The binder covers a surface where helices meet a sheet on the integron cassette protein VCH-CASS1 chain domain-containing protein from Pseudomonadota. Aliphatic and aromatic side chains make up much of this patch, alongside histidines and charged residues. The binder is a 71-residue minibinder with three helices. All structures and outcomes here are computed rather than measured, so real binding may differ.

Target sequence: MARNLSTDADIDAYIAKVIQEAHHHAQWVAQIIQPLSDEVRNKLNLSPDTVEVYERNGNLARTCWVTLSGNRYVFTYDYGGRKIDLKERTLRGRLIHSFDNNTPTATIAAVVAQL

Starting binder sequence: SPLSDEEYFLLYFLYRLVVRADARRARRAGGSRRARRRARVFRFFLATAETGDRRAFREFLRAFSEFFRDN

Predicted structure:
């Protein structure tokens, strides 16, 4: 059943509930979803910056491509390492940082600030 | 079947990149293609989060891509 969320408060409350559930579904990286996304969002200018997602070889998307101020970056889930990798330009690019639940919020902020 | 860890990560991560970008800019652009596309992203985000359905997730990804493509 579709929900009719009509106020910012209702939307915020529902999103908070959904994020609580992330700890059950993406446990290895659940604690960094919010701070990482918040830092990237704060740097992102919807025009001209971009965010793109791709399927690979018929599989569901594991890769998020972000262009920030003309520079292209990749966020990809490293299943074997149970972490999120941030790389320059391509999936084979220079590893900038790997994020997991042990990554301090200050480290996330510092890494994203240099993008 | 329920979504994988990486699918849930992308669902939450990608949605958070869009949802707070521009409450004021969204109001200014009322009725715009971008505002309508953001609403579609939110609708499929909710459907996916409520059901864990992979078909809904595919629709979320499609709506998300459309949101950014025409800027």
């Amino acid at each position: 059943m579709a929900r009719n969320l009509s106020t910012d408060a209702d939307i915020d409350a529902y999103i908070a509930k959904v994020i609580q559930e992330a700890h059950h579904h993406a446990q290895w990286v659940a604690q960094i979803i919010q701070p990482l996304s918040d830092e990237v969002r704060n740097k992102l200018n919807l025009s001209p910056d971009t965010v793109e997602v791709y399927e690979r070889n018929g599989n569901l998307a594991r890769t998020c491509w972000v262009t920030l101020s003309g520079n292209r970056y990749v966020f990809t889930y490293d299943y074997g390492g149970r972490k999120i990798d941030l790389k320059e330009r391509t999936l084979r690019g220079r590893l900038i940082h790997s994020f997991d639940n042990n990554t301090p919020t200050a480290t996330i902020a510092a890494v994203v600030a240099q993008l | 079947s329920p979504l994988s860890d990486e699918e849930y990560f992308l669902l939450y991560f990608l949605y958070r990149l869009v949802v707070r970008a521009d409450a004021r800019r969204a109001r200014r652009a009322g009725g715009s293609r971008r505002a309508r596309r953001r609403a579609r992203v939110f609708r499929f985000f909710l459907a996916t989060a409520e059901t864990g359905d992979r078909r809904a997730f595919r629709e979320f990804l499609r709506a998300f891509s459309e949101f950014f493509r025409d800027n």

Each variant is made from, and compared with, the best binder so far, called the parent sequence. Substitutions are always in the binder.

## Variant 1

Binder Tyr15 rests against target Ile15, and binder Phe64 against target Val51. What does Tyr15His + Phe64Asn do?

Prediction: Computed binding goes down, and the binder cannot be placed reliably. Both new side chains are smaller and more polar, which probably suits their hydrophobic partners poorly. The parent sequence stays.

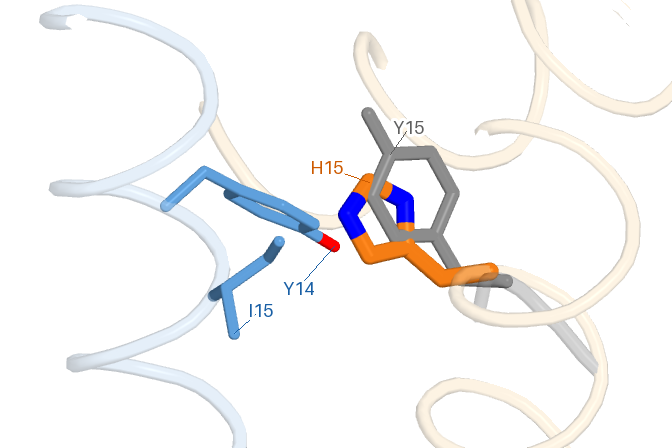
Tyr15His beside target Tyr14 and Ile15, with the old side chain in gray, the new one in orange and target residues in blue. These views use one predicted model apiece and draw its polar contacts as dashes; the text counts only contacts that most of the models share.

## Variant 2

Binder Tyr12 meets target Val18, Ala22 and Ile33, while binder Phe13 meets target Leu36, Ser37 and Phe75. Binder Arg34 only grazes target Leu46. How does Tyr12Trp + Phe13Trp + Arg34Lys fare?

Prediction: The combination is expected to hurt and is dropped. No dependable pose emerges. Adjacent tryptophans may be too bulky for this face of the first helix.

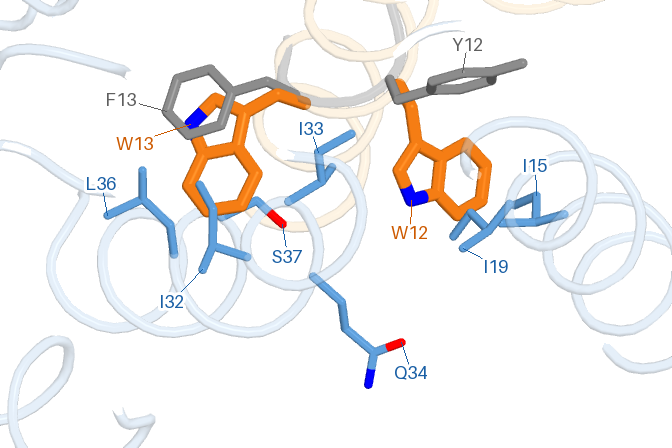
Tyr12Trp + Phe13Trp laid onto the parent pose, near target Ile19, Ile33, Leu36 and Ser37.

## Variant 3

Binder Leu17 sits among target Ser37, Val40, Arg41 and Val51, while the binder's terminal Asn71 has no steady partner. What follows from Leu17Ile + Asn71Asp?

Prediction: Predicted affinity is about the same, so the parent sequence stays. Ile17 keeps target Ser37 and Val40 but loses the other partners, Asp71 remains free, and binder Tyr12 gains target Ile19. A similarly sized hydrophobic residue seems acceptable at position 17.

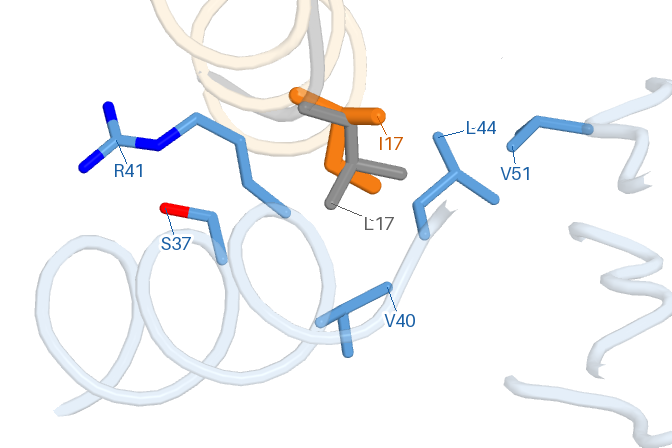
Leu17Ile with target Ser37, Val40, Arg41 and Val51.

## Variant 4

Binder Phe9 contacts target Val29, Ile33 and Ile84; binder Tyr12 contacts target Val18, Ala22 and Ile33; and binder Phe57 contacts target Leu60. What is the effect of Phe9Met + Tyr12Gln + Phe57Ser?

Prediction: This variant is less likely to bind, by the model, and is set aside. Its placement is uncertain. Removing these rings plausibly costs hydrophobic packing, though their separate effects are unknown.

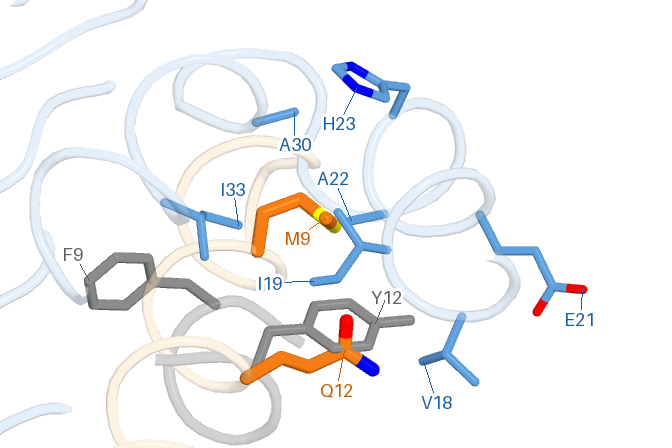
Phe9Met + Tyr12Gln laid onto the parent pose, near target Val18, Ala22 and Ile33.

## Variant 5

Binder Leu17 lies against target Ser37, Val40, Arg41 and Val51. Binder Glu50, in the second helix, forms a salt bridge to target Arg3 and a hydrogen bond to target Tyr14. What about Leu17Val + Glu50Arg?

Prediction: The modelled interaction gets weaker, with no clear pose, and neither substitution is kept. Arg50 might repel target Arg3, and valine may be too short where isoleucine is tolerated.

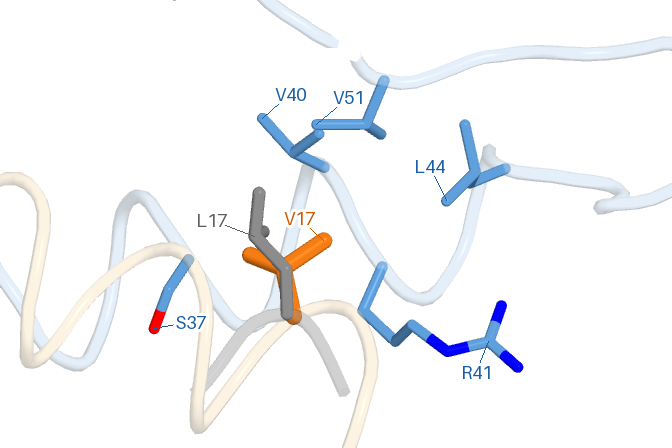
Leu17Val with target Ser37, Val40, Arg41 and Val51.

## Variant 6

Binder Tyr8 leans on target His25, and binder Phe68 covers target Leu44, Leu46 and Val51. How does Tyr8Lys + Phe68Ala compare?

Prediction: Predicted affinity decreases, leaving the parent sequence in place. The model finds no convincing arrangement. Lysine lacks a ring to lay against histidine, and alanine probably leaves the hydrophobic patch uncovered.

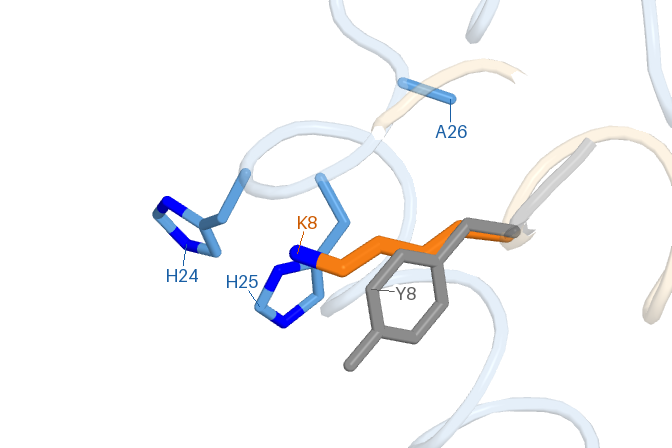
Tyr8Lys laid onto the parent pose, near target His24, His25 and Ala26.

## Variant 7

Binder Asp5 touches target Ala26. Binder Arg16 contacts the target's Ile19 and Gln34, hydrogen bonds to its Ser37 and pairs with its Asp38, while lying near its positive Arg41. What does Asp5Pro + Arg16Tyr do?

Prediction: Computed binding goes up, and this becomes the parent sequence. Pro5 meets target Tyr77 and Tyr79, while Tyr16 lies against target Ile19, Ile33, Gln34 and Ser37. Binder Phe9 trades target Val29 for Phe75, Thr76 and Tyr77.

Tyrosine gives up the salt bridge but may compensate through ring packing and relief of charge repulsion. Proline is often tolerated at the start of a helix and can stack against aromatic rings. Either substitution could supply the gain.

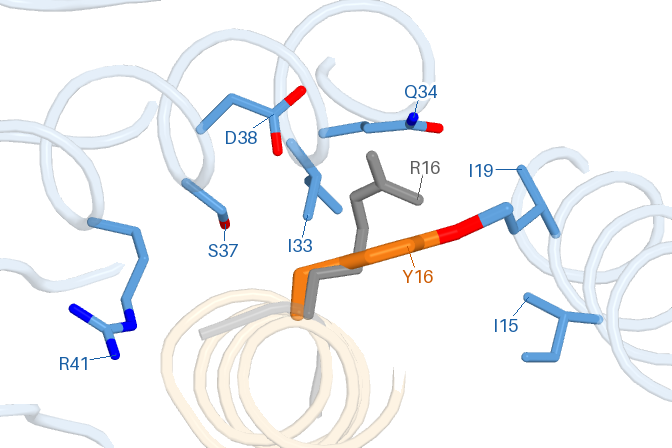
Arg16Tyr with target Ile19, Ile33, Gln34, Ser37, Asp38 and Arg41.

## Variant 8

Binder Glu6 touches target Arg62 and Tyr77, and binder Tyr15 touches target Ile15. What happens with Glu6Gln + Tyr15Ile?

Prediction: The modelled interaction is essentially unchanged, and the parent sequence stays. Both new residues keep the old partners, suggesting that position 6 can do without a negative charge and position 15 without a ring.

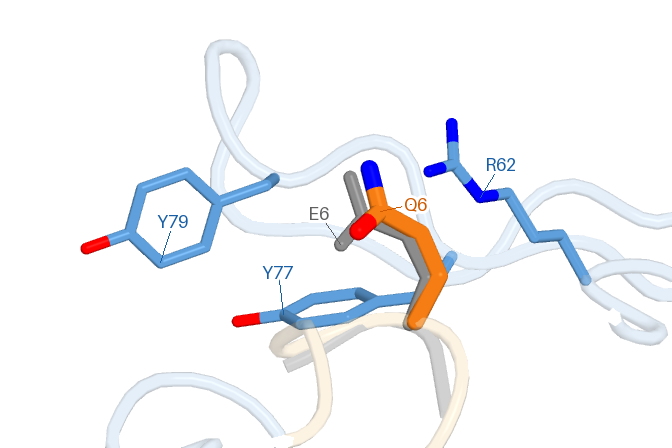
Glu6Gln with target Arg62, Tyr77 and Tyr79.

## Variant 9

Binder Tyr12 contacts target Val18, Ala22 and Ile33 and hydrogen bonds to that valine's backbone. Binder Ala47 makes no lasting contact. How does Tyr12Leu + Ala47Arg fare?

Prediction: Predicted affinity increases greatly, and both substitutions are carried forward. Leu12 nestles against target Ala22, His23 and Ile33. Binder Tyr16 also reaches target His23, and binder Phe13 and Leu17 gain backbone hydrogen bonds to target Ser37.

The smaller leucine may let the first helix seat more snugly. Arg47 has no steady partner, making Leu12 the likelier cause, although the two are not tested separately.

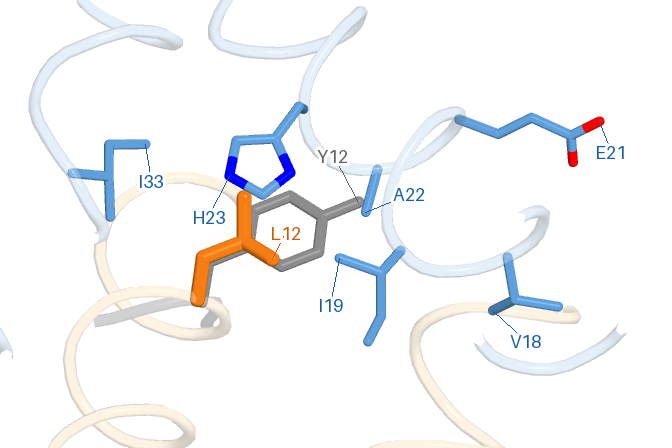
Tyr12Leu with target Val18, Ala22, His23 and Ile33.

## Variant 10

Binder Glu6 now meets target Arg62, Tyr77 and Tyr79; binder Tyr8 meets target Ala22 and His25; and binder Phe42 meets target Ile15. What follows from Glu6Arg + Tyr8Phe + Phe42Leu?

Prediction: Computed binding goes down sharply, no trustworthy pose remains, and the variant is dropped. Since glutamine is tolerated at position 6, repulsion between Arg6 and target Arg62 is a reasonable suspect. Losing the Tyr8 hydroxyl or Phe42 ring could also matter.

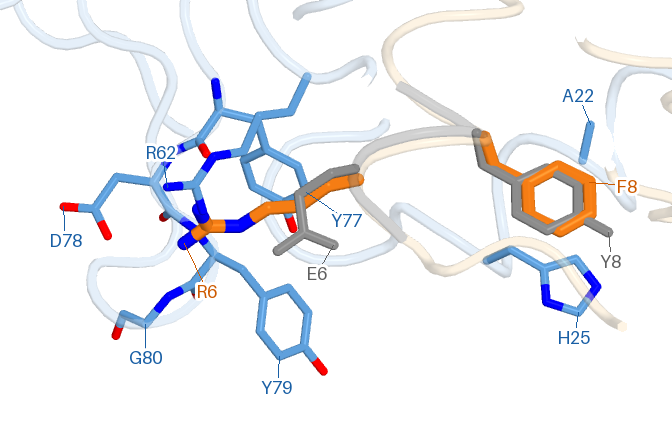
Glu6Arg + Tyr8Phe laid onto the parent pose, near target Ala22, His25, Arg62 and Tyr77.

## Variant 11

Binder Phe13 sits among target Leu36, Ser37, Cys64 and Phe75. Further along that helix, Arg24 has no steady partner and Arg27 touches target Ile11. What is the effect of Phe13Tyr + Arg24Ile + Arg27Leu?

Prediction: The variant is much less likely to bind, by the model, and is not kept. Its position is unresolved. The added hydroxyl may fit poorly in a largely nonpolar site, and removing the arginines may reduce attraction to target Asp8 and Asp12.

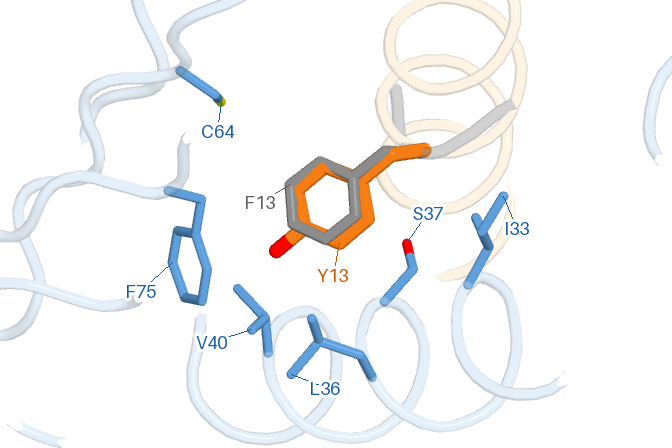
Phe13Tyr laid onto the parent pose, near target Leu36, Ser37, Cys64 and Phe75.

## Variant 12

Binder Leu46 touches target Val18, binder Phe68 covers target Leu44, Leu46 and Val51, and binder Asn71 is free. How does Leu46Val + Phe68Met + Asn71Gln compare?

Prediction: The modelled interaction gets stronger, giving a new parent sequence. Val46 only brushes target Ile15. Met68 keeps target Leu46, which Gln71 grazes. Elsewhere, binder Leu12 gains target Ile19, binder Val18 gains target Val51, and binder Tyr16 hydrogen bonds to target Gln34, while the backbone bonds to target Ser37 disappear.

The substituted residues' own contacts do not explain the gain, which may reflect a resettling of the first helix.

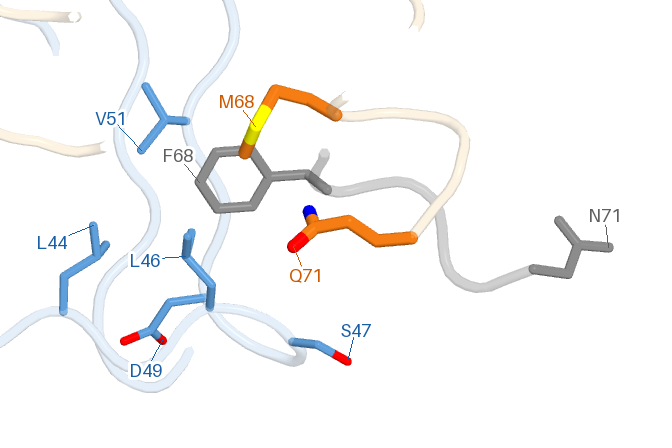
Phe68Met + Asn71Gln with target Leu44, Leu46 and Val51.

## Variant 13

Binder Asp22 has no steady partner, while Arg54, in the binder's third helix, rests on target Leu60. What does Asp22Glu + Arg54Ala do?

Prediction: Computed binding holds about level, and the parent sequence stays. Neither new residue engages the target, and some contacts along the first helix rearrange. The Arg54 contact appears dispensable.

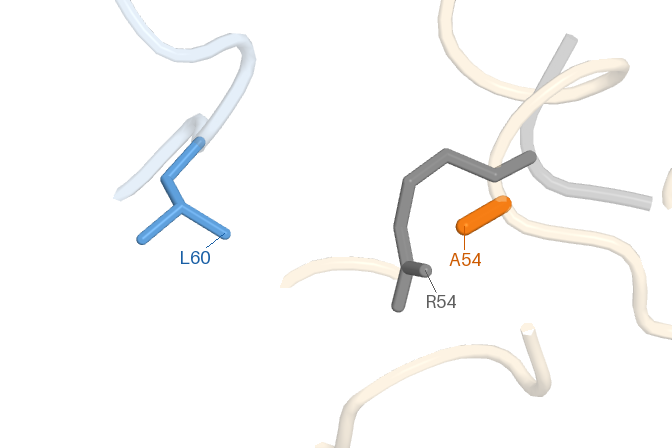
Arg54Ala beside target Leu60.

## Variant 14

Neither binder Pro2, in the opening loop, nor binder Asp22 consistently touches the target. What about Pro2Gly + Asp22Glu?

Prediction: The pair is expected neither to help nor to hurt, and is not adopted. Both positions remain out of contact, which probably explains their tolerance.

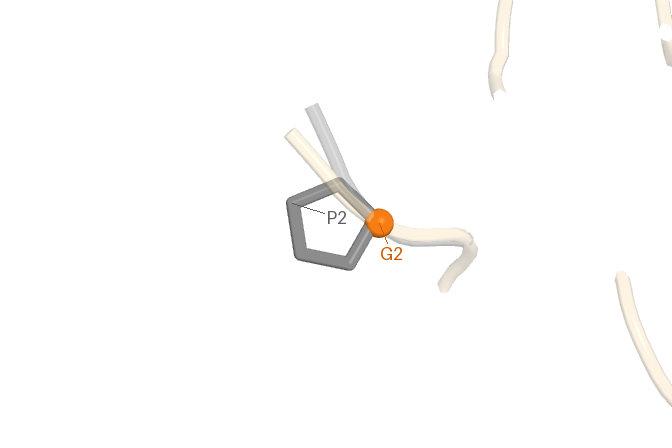
Pro2Gly, with no target residue close enough to be drawn.

## Variant 15

Binder Phe42, in the second helix, lies against target Ile15, and binder Asp22 is still free. What happens with Asp22Glu + Phe42Glu?

Prediction: Predicted affinity decreases steeply, so the parent sequence stays. Glu42 loses target Ile15, Glu22 just skims target Leu46, and binder Arg27 loses both target Ile11 and its salt bridge to target Asp12.

Asp22Glu appears harmless in variants 13 and 14, which points to Phe42Glu. A carboxylate is presumably a poor replacement for a ring beside isoleucine.

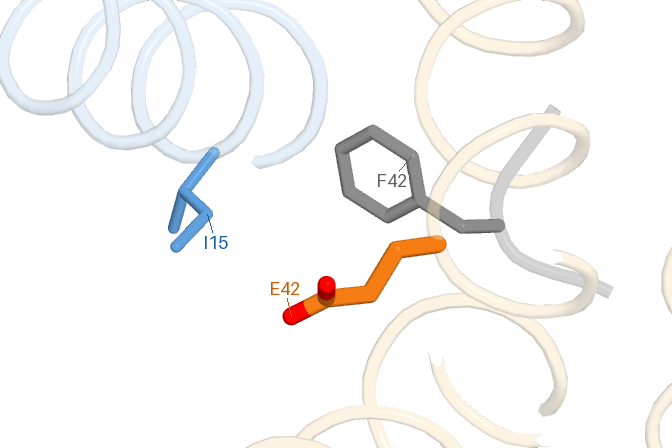
Phe42Glu beside target Ile15.

## Variant 16

Binder Pro5 sits against target Tyr77, and binder Arg54 against target Leu60. How does Pro5Tyr + Arg54Ile fare?

Prediction: The modelled interaction gets much weaker, and the variant is dropped. Tyr5 still touches target Tyr77 and Ile54 has no steady partner, but the binder shifts. Binder Glu7 loses its salt bridge to target Arg62, binder Leu12 leaves target Ile19, and binder Tyr16 loses its hydrogen bond to target Gln34.

Because alanine is tolerated at position 54, the bulky Tyr5 is the likelier cause, though an effect of isoleucine cannot be excluded.

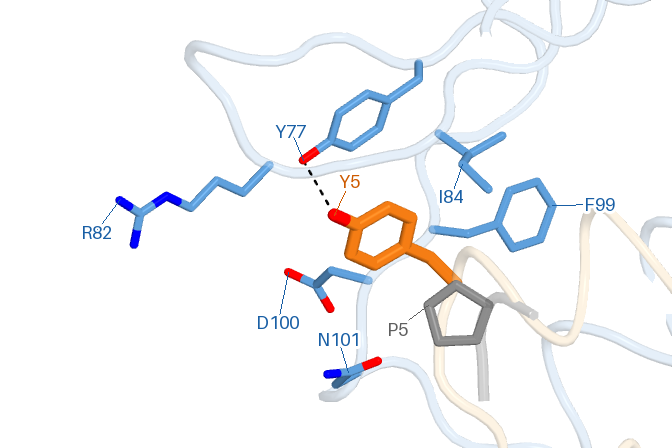
Pro5Tyr, with the parent laid onto the new pose, near target Tyr77, Arg82 and Ile84.

## What the predictions favor

The best design is variant 12, with computed binding far above that of the start. It carries Asp5Pro + Tyr12Leu + Arg16Tyr + Leu46Val + Ala47Arg + Phe68Met + Asn71Gln.

Final binder sequence: SPLSPEEYFLLLFLYYLVVRADARRARRAGGSRRARRRARVFRFFVRTAETGDRRAFREFLRAFSEFMRDQ

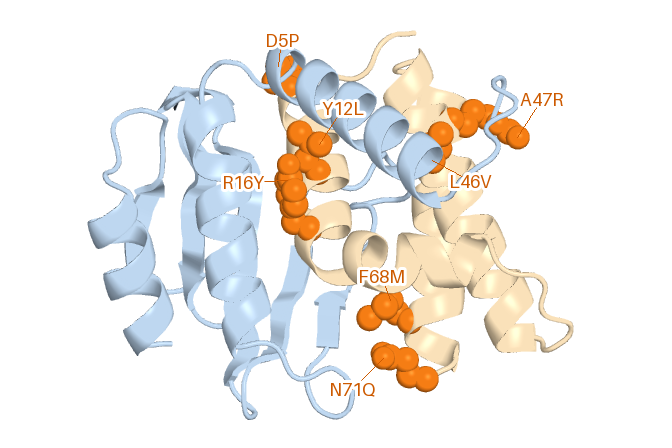
The whole final complex, with the target in pale blue, the binder in pale orange and side chains that differ from the start as orange spheres.

The binder's first helix carries most of the modelled interface. Since substitutions come in groups, preferences at single positions are inferences. The predictions favor a hydrophobic face, with Phe9 against target Ile33 and Ile84, Phe13 against target Cys64 and Phe75, and leucine or isoleucine at position 17 against target Val40. They also favor a compact proline at position 5, leucine over a large ring at 12, and tyrosine at 16, where it both packs and hydrogen bonds to target His23 and Gln34.

Charges complement the target at both ends of this helix. Binder Glu6 and Glu7 pair with target Arg62, binder Arg20 with target Asp38, and binder Arg24 and Arg27 with the patch at target Asp8 and Asp12. The other helices add nonpolar support, with Phe42 on target Ile15, Phe64 on target Val51 and Met68 on target Leu46.

The predictions argue against extra bulk at binder positions 5, 12 and 13, positive charge at 6 and 50, and replacing the supporting hydrophobic residues with very small, polar or charged ones.